# Designing a nanobody against a Pseudomonas Sel1 repeat protein

The target is a Sel1 repeat family protein from Pseudomonas.

Target sequence: MRSKFAAAAWLLSLLPLAAHAAPGDSDLAQARELLSLSQSSIKDYDLLTTQGGTDPALQTQFVNYVTFAREALPALRRSAEEGNAAGQYLLAMTLRIPSVGPSEKQEAVCDLLMRSAKQNFLPAALVGPSICQEQMAPQDMQGGLKQAIEQAPRHAAYYPMQSPAYRLCVHNQRAAFPLPELTQAEFEAEAYFELARRTKAVSRRGQEERLRYLRLAMERDCEGAKSAVAALEARLKS

Starting nanobody, numbered sequentially rather than by an antibody scheme: QVQLVESGGGLVQAEGSLRLSCLVSGDTSDIFMGGWYRQAPGKQREFVARIFWDDDTKYADSVRGRFTISKDNSKKTLYLQMGSLQPEDTAVYYCRLFGFRSYWGQGTQVTVSS

Here is the predicted structure of the unmutated complex.
């Protein structure tokens, strides 16, 4: 009887995953369901690019893609306003879709990405500089990217999360449209490769530091880092 | 009302280069994709290249490495830089914009002499 009550008490104390919910998580989950419907509406985008005509079904797919993304905006805005880092990231990325956000959207998008990155949300810290070159690229984001990697476990529940457009780990290839989602490990791999790319490798110490980051990316299955690792290992042995 | 005007076609010798332009007038805020297509005599229209609103590009295998699609949003212009041209590239080239509606240009002739 004592062990059954103890087991029940421990199960009850472990059951409230909502006890770990951050502000804006409920609104984010609602928005992500609608964003999933938006993404699934684009089924045959290769036909859009490789077929020569106007296909009414493809037109309908893009209309539905935009419509569901627009329907997600109220919940995304509430999540972002509550300070949710993943909500801020997804709102920014969703506003960039043509006809979903306003035509003059760059300032709002970059404010959201900066706020999310200041909370050490790794997707925003990684993606923001490429979208917001004026607002984020002049700042030294190397220190911020390191902190975002270290803090990534705090945000584990939000993964998989929408990918960057280009991935160093797949030889800088453009991701398919619509953008897939990446695991936390895949985001970390991209971030380590980016840190390596930003590390000056003039001195031996700099070359060793770049190599350390490339190896951390490879530990996370970053195929695109293999040749850079081999090249630096050879240089350092000579 | 969106209108598309192609220019830059003409006669060129094999191994030559051309740059096609597609000037866009009207509201393009809802456009997801710009693309180039071509139709050779007696053939169906075929895909050449496309660029998405976020600058993602894709090419037909027959032109990969020789052609480059680009856009300039400030000039409302879609480009196709064509290099290492061969006689089989001879066609009418059409630009396309796609979004809530699909828009086609009237085409520009490219002829590559052997």
């Amino acid at each position: 009887m004592r062990s059954k009550f103890a087991a029940a008490a421990w199960l009850l104390s472990l059951l409230p995953l909502a006890a770990h919910a951050a502000p804006g998580d409920s609104d984010l989950a609602q928005a992500r369901e609608l964003l999933s419907l938006s993404q699934s509406s684009i089924k045959d985008y290769d036909l859009l690019t490789t077929q020569g005509g106007t296909d009414p079904a493809l037109q309908t797919q893009f209309v539905n893609y935009v419509t569901f993304a627009r329907e997600a905006l109220p919940a995304l805005r509430r999540s972002a306003e509550e300070g949710n880092a993943a909500g801020q990231y997804l709102l920014a990325m969703t506003l960039r879709i043509p006809s979903v956000g306003p035509s003059e959207k760059q300032e709002a998008v970059c404010d959201l990405l900066m706020r999310s990155a200041k909370q050490n949300f790794l997707p925003a810290a990684l993606v923001g500089p490429s979208i917001c070159q004026e607002q984020m690229a002049p700042q030294d984001m190397q220190g911020g990217l390191k902190q975002a990697i270290e803090q990534a476990p705090r945000h584990a529940a939000y993964y998989p999360m929408q990918s960057p457009a280009y991935r160093l780990c797949v030889h800088n290839q453009r991701a398919a449209f619509p953008l897939p989602e990446l695991t936390q490990a895949e985001f970390e791999a991209e971030a380590y490769f980016e840190l390596a790319r930003r590390t000056k490798a003039v001195s031996r110490r700099g070359q060793e530091e770049r190599l350390r980051y490339l190896r951390l990316a490879m530990e996370r299955d970053c195929e695109g880092a293999k040749s850079a690792v081999a090249a630096l290992e050879a240089r350092l042995k000579s | 009302q969106v209108q598309l005007v192609e220019s830059g076609g003409g006669l060129v010798q094999a191994e030559g280069s051309l740059r096609l332009s597609c000037l866009v007038s009207g509201d393009t805020s809802d456009i997801f994709m710009g693309g180039w297509y071509r139709q050779a005599p007696g053939k169906q229209r075929e895909f050449v290249a496309r660029i998405f609103w976020d600058d993602d590009t894709k090419y037909a295998d027959s032109v990969r490495g020789r052609f480059t699609i680009s856009k300039d949003n400030s000039k409302k212009t879609l480009y196709l830089q064509m290099g290492s041209l061969q006689p089989e590239d001879t066609a009418v080239y059409y630009c396309r914009l796609f979004g809530f509606r699909s828009y086609w240009g009237q085409g520009t002739q490219v002829t590559v002499s052997s």

All structures and outcomes here are computed predictions, unverified by experiment.

## CDR2 and CDR3

Binder D56 forms a salt bridge with target R174, while binder F98 rests against target L58, Q59 and F62. Would you expect D56I with F98L to destabilise the complex?

No, the complex is likely stabilised, and this design becomes the parent for further swaps. I56 settles against target A165, F177 and L179, and L98 against target Y45 and T49. Covering that nonpolar patch at 56 may be worth more than an exposed salt bridge, though either swap could contribute.

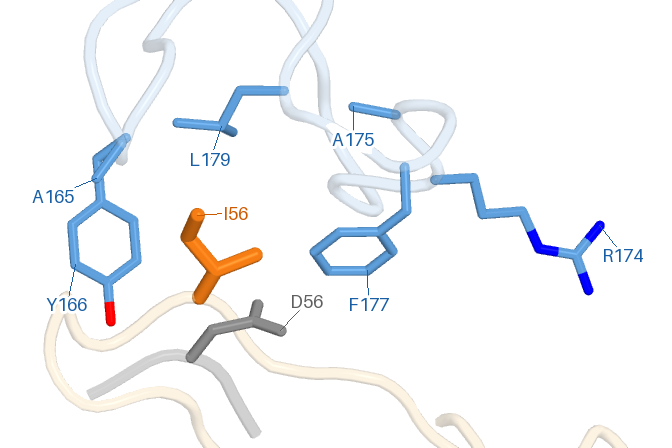
D56I near target A165, R174, F177 and L179, with the old side chain gray, the new one orange and target residues blue. The close-ups each come from a single predicted structure, whose polar contacts are dashed; some don't hold up in repeat predictions, and the text doesn't count them.

Binder R50 pairs with target D46 and, like binder I56, touches target F177. How might R50P with I56L affect recognition?

Predicted recognition suffers greatly, so the parent stays. The binder shifts, and neither new residue keeps a steady contact. Proline removes a charge pair and may distort its strand.

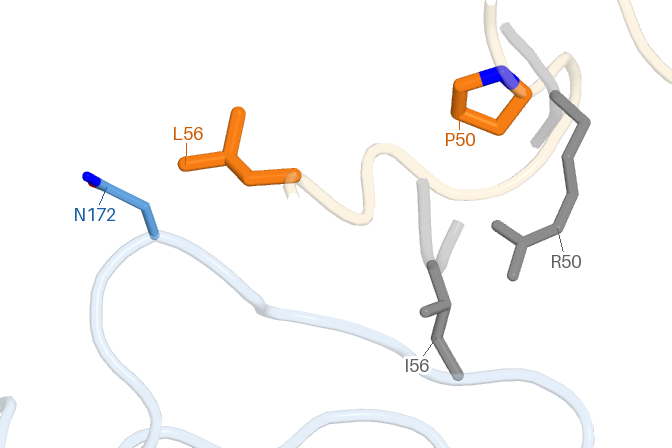
R50P and I56L with target N172, the old binder laid onto the new pose.

Binder R96 grazes target D55 and L58, and binder L98 meets target Y45 and T49. If built, would the R96Y and L98I variant beat the parent?

Probably not; it is predicted to fall short. In a shifted pose, Y96 finds no steady partner and I98 only brushes target Q59. Losing the hydrogen bond from binder Y37 to the target T49 backbone may add to the cost.

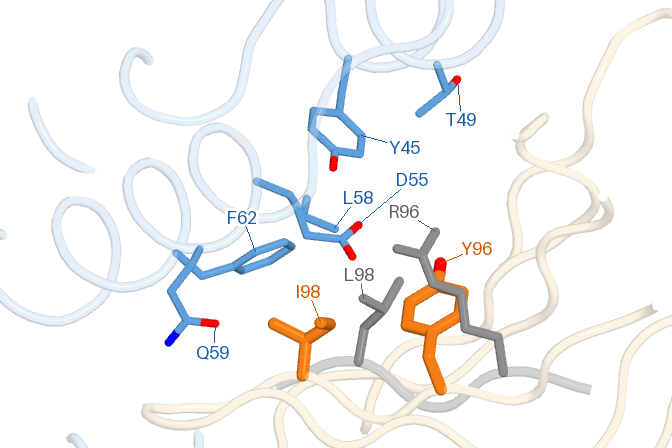
R96Y and L98I near target Y45, T49, D55 and Q59.

Binder R50 and K58 both form salt bridges with target D46. Does R50Y with K58I weaken or strengthen the association?

It weakens the modelled association. Y50 leans on target T49, while I58 skims target R174 and A175. Neither carries a positive charge, which probably leaves target D46 poorly matched.

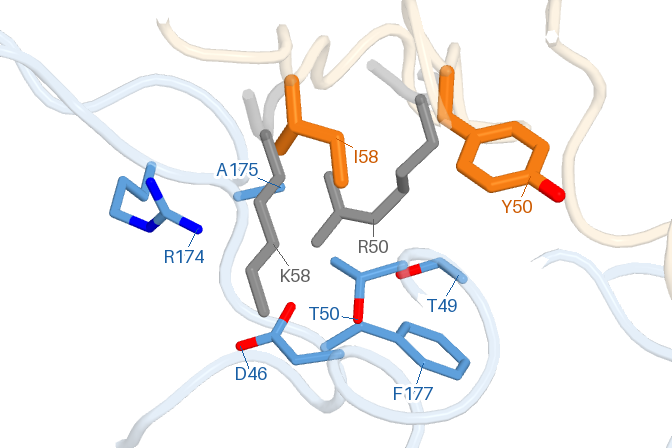
R50Y and K58I near target D46, T49, R174 and A175.

## Aromatic contacts and their charged neighbours

Binder F32 nestles among target I42, F62 and P98, and binder K58 pairs with target D46. Would you label F32W with K58E a gain, a loss or neutral?

It is a large predicted loss. W32 keeps target F62 and P98 but misses I42, and E58 lies against target R174 and A175. Both the bulkier ring and an acid replacing the partner of target D46 are plausible causes.

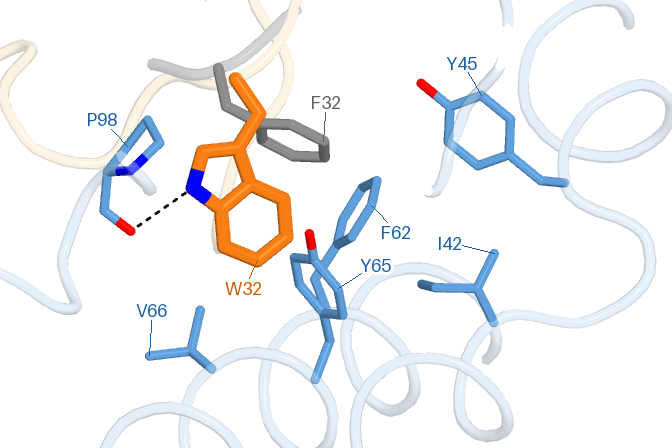
F32W among target I42, F62, Y65 and P98.

Binder W53 covers target R96, I97 and P98, whereas the binder's own R96 hardly reaches target D55 and L58. How does W53D with R96L change binding?

It sharply erodes predicted binding. No reliable pose emerges, so one can only suspect that small, charged aspartate cannot replace tryptophan's broad surface.

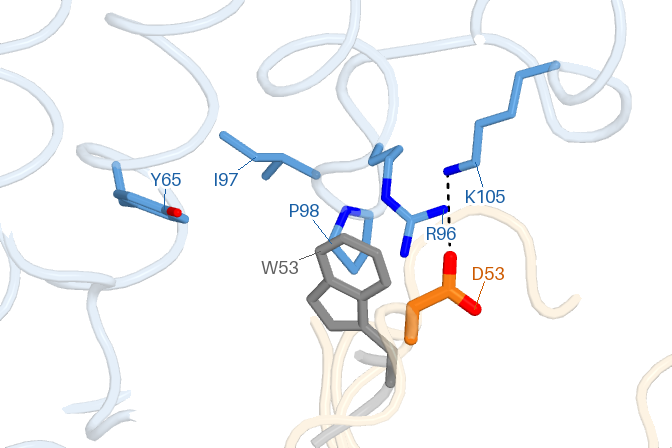
W53D with target R96, I97 and P98.

Binder K58 bridges to target D46, and binder R96 lies at the edge of target D55 and L58. Would you expect K58Y with R96T to destabilise the complex?

Yes, it is likely much less stable. Y58 moves to target R174 and A175, T96 has no lasting contact, and packing on target T49 and T50 thins. Every replacement of K58 has lost its salt bridge and fared worse, suggesting that the charge matters, although none was tried alone.

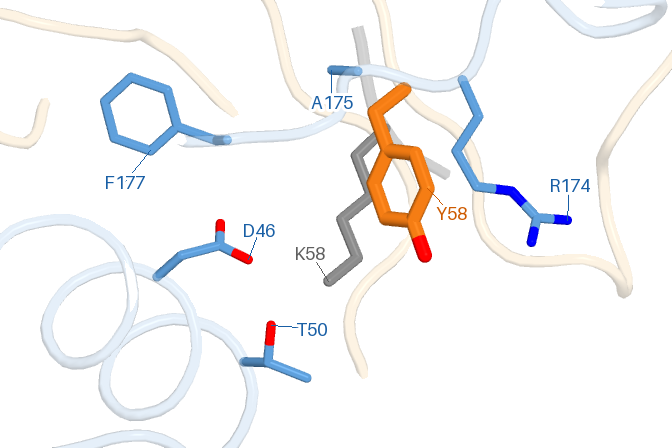
K58Y near target D46, T50, R174 and A175.

## Around target Y45 and T49

Binder M33 and L98 both touch target T49, with L98 also reaching target Y45. Can you work out what M33P with L98Y does to recognition?

Computed recognition suffers badly, with no dependable pose to explain why. Proline might disturb the CDR1 backbone, but tyrosine may share the blame.

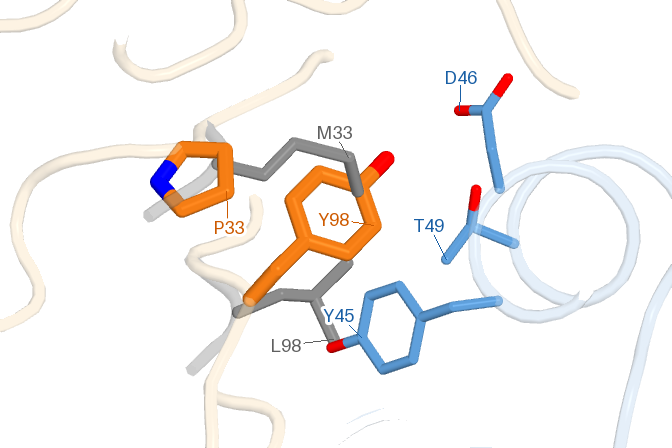
M33P and L98Y laid onto the parent's pose, beside target Y45, D46 and T49.

Binder D55 just brushes target Y166, while binder L98 sits against target Y45 and T49. Would a D55L and L98Q variant outdo the parent?

Probably not; they are predicted to be about even, and the parent stays. L55 makes no steady contact, and Q98 hydrogen-bonds to target Y45 and T49. These bonds may offset contacts lost by binder Y37 and F47.

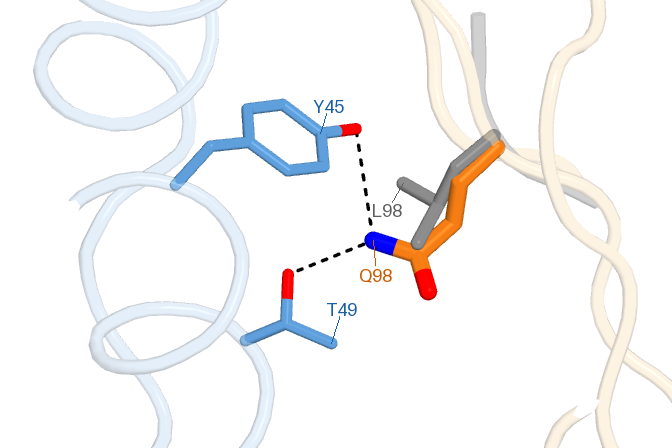
L98Q beside target Y45 and T49.

Binder F32 faces target I42, F62 and P98, and binder L98 faces target Y45 and T49. Does F32R with L98R weaken or strengthen the association?

It greatly weakens the predicted association, and the binder cannot be placed with confidence. Burying two charges against these uncharged surfaces is probably costly.

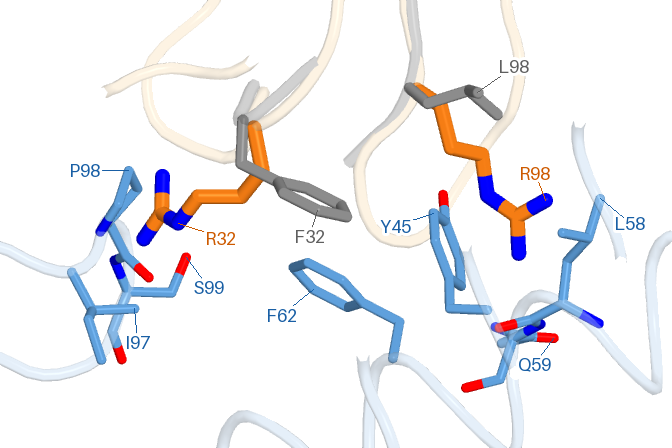
F32R and L98R laid onto the parent's pose, near target Y45, F62 and P98.

Binder R50 engages target D46 and F177, and binder L98 engages target Y45 and T49. Is R50S with L98Y a gain, a loss or neutral?

It is a predicted loss. Y98 reaches target L58, Q59 and F62 and hydrogen-bonds to the target D55 backbone, but S50 holds on to nothing. Since tyrosine finds room, the missing arginine seems the likelier cause.

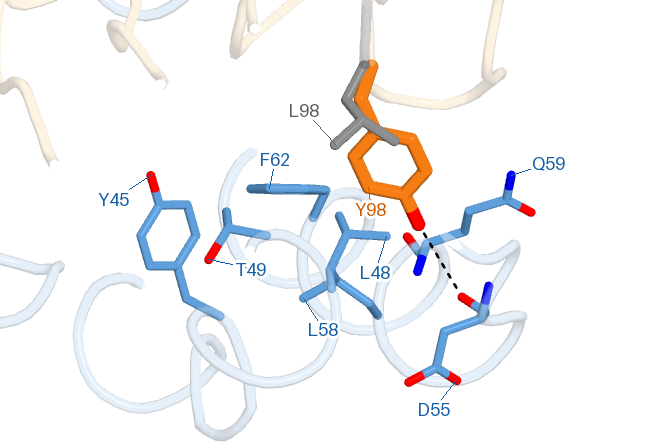
L98Y near target D55, L58, Q59 and F62.

## The loops facing target F62 and F177

Binder I31 grazes target P98, and binder F100 lies on target Q59, F62 and V63. Briefly, how does I31L with F100P change binding?

It boosts predicted binding, and both swaps enter the parent. L31 contacts target F62 and P98, while P100 and binder M33 also meet target F62, which binder F32 leaves. Leucine's shape may fit better, and proline may steady CDR3.

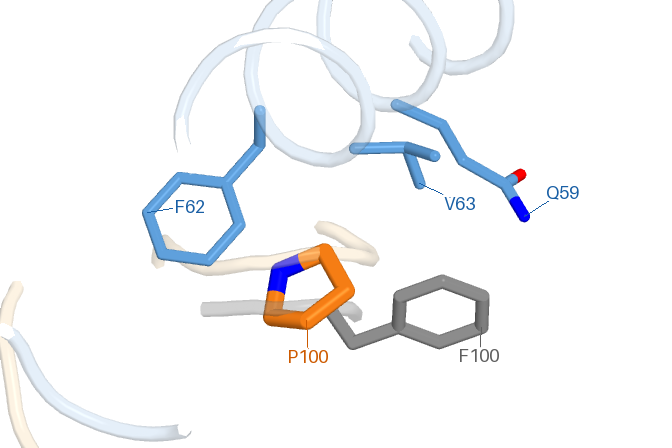
F100P beside target Q59, F62 and V63.

Binder L31 now touches target F62 and P98, while binder G34 has no steady partner. Would you expect L31I with G34A to destabilise the complex?

Yes, a large destabilisation is predicted. Neither new residue holds the target, and binder M33 gives up target F62 as binder F32 returns to it. The lost leucine contacts may matter, or alanine's methyl may crowd the nanobody's interior.

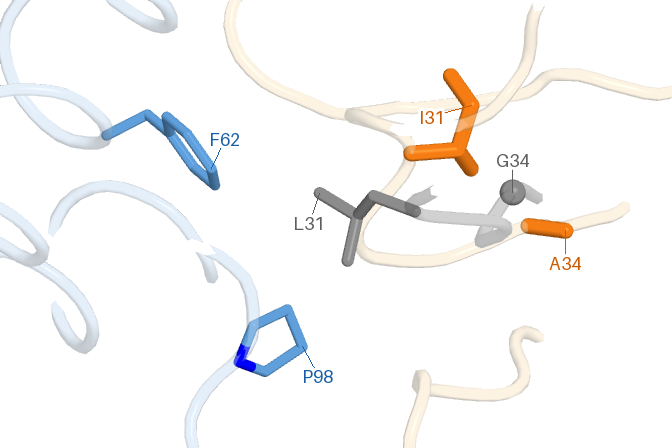
L31I and G34A with target F62 and P98.

Binder I56 covers target A165, F177 and L179, and binder T57 makes no lasting contact. What would I56L with T57F do to recognition?

Predicted recognition looks essentially the same, so the parent is kept. L56 retains target F177 and L179, and both new residues touch target R174. Leucine thus seems tolerated, pointing to R50P as the main problem in the earlier I56L trial.

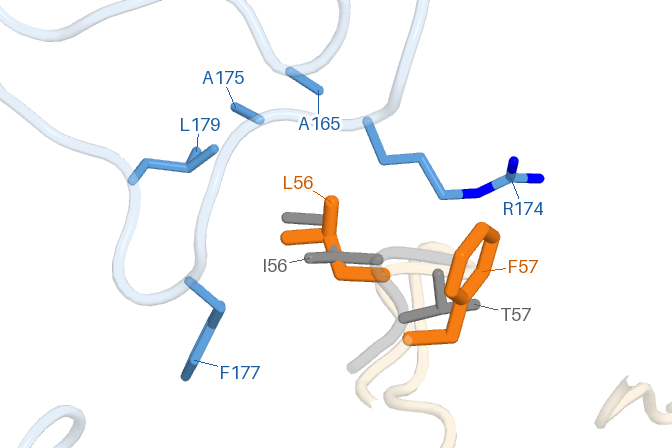
I56L and T57F near target R174, F177 and L179.

In this parent, binder R96 forms a salt bridge with target D55, while binder T57 remains unengaged. If built, would T57G with R96N bind better?

Probably not; it is expected to fall short. The pose moves, N96 loses the bridge, G57 only skims target R174 and A175, and binder I56 leaves target F177. Lost charge and a looser backbone could both contribute.

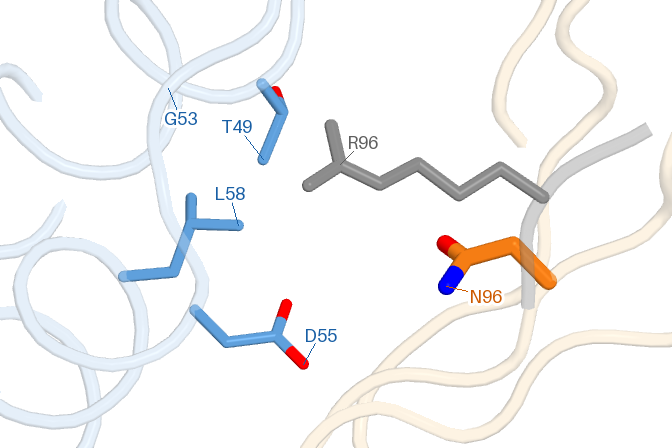
R96N near target G53, D55 and L58.

Binder F52 presses on target Y45, D46 and F177, and binder S102 hydrogen-bonds to target D55. Does F52N with S102D weaken or strengthen the association?

It greatly strengthens the modelled association, giving a new parent. N52 keeps only target F177, and D102 scarcely reaches target T54 and L58, so their own contacts do not explain the gain. A smaller residue at 52 may allow repacking: binder F32 gains target I42, Y45 and F62, while binder L31 disengages.

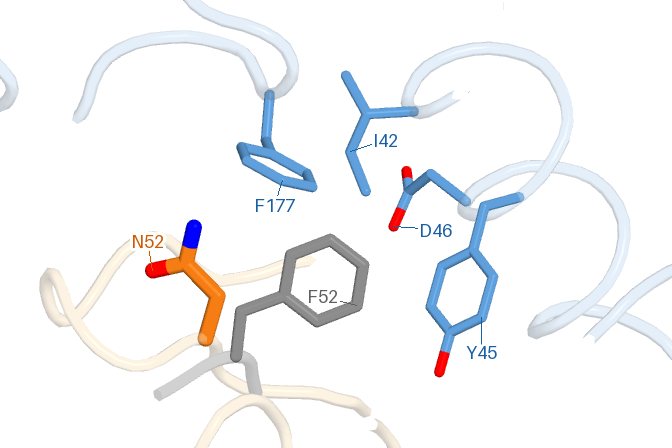
F52N near target I42, Y45, D46 and F177.

Binder D55 makes a backbone hydrogen bond to target R174, and binder I56 rests on target A165, F177 and L179. Would you call D55G with I56D a gain, a loss or neutral?

It is a large computed loss. D56 regains its salt bridge with target R174 but abandons the nonpolar patch, and G55 merely grazes that arginine. This echoes the first trial's hint that 56 should be hydrophobic, though glycine may also loosen the loop.

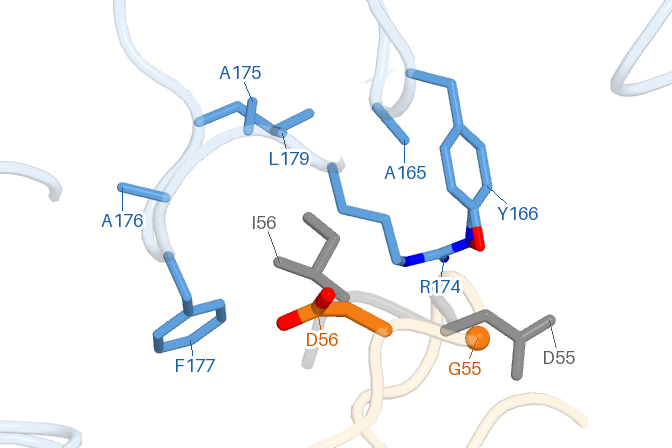
D55G and I56D near target A165, R174, F177 and L179.

## The whole interface

The best design carries I31L, F52N, D56I, F98L, F100P and S102D. It is predicted to bind far better than the start, with a confidently modelled interface.

Final sequence: QVQLVESGGGLVQAEGSLRLSCLVSGDTSDLFMGGWYRQAPGKQREFVARINWDDITKYADSVRGRFTISKDNSKKTLYLQMGSLQPEDTAVYYCRLLGPRDYWGQGTQVTVSS

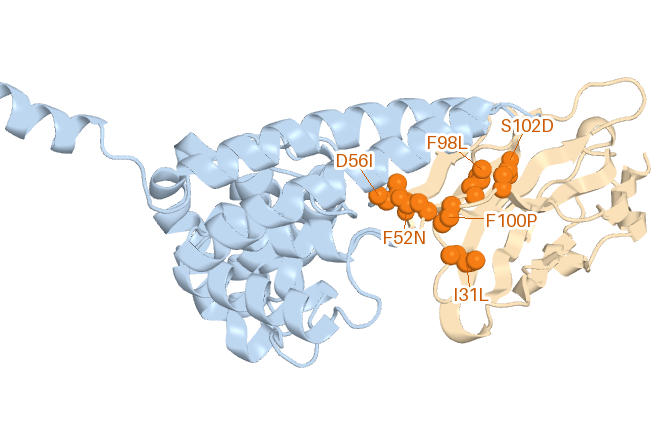
The final complex, with the target pale blue, the binder pale orange and side chains changed from the start as orange spheres.

Because the swaps came in pairs, preferences at single positions are inferences. The predictions favour aromatic binder residues F32 and W53 around target P98, and isoleucine or leucine at binder 56 against target F177 and L179. They also favour positive charges: binder R50 and K58 for target D46, and binder R96 for target D55. Leucine suits binder 98 beside target T49, with glutamine apparently tolerated, and the binder pairs L31 with P100 and N52 with D102 are worth keeping together.

The predictions disfavour removing those salt bridges, putting charge at binder 32, 53 or 56, and placing proline at binder 33 or 50.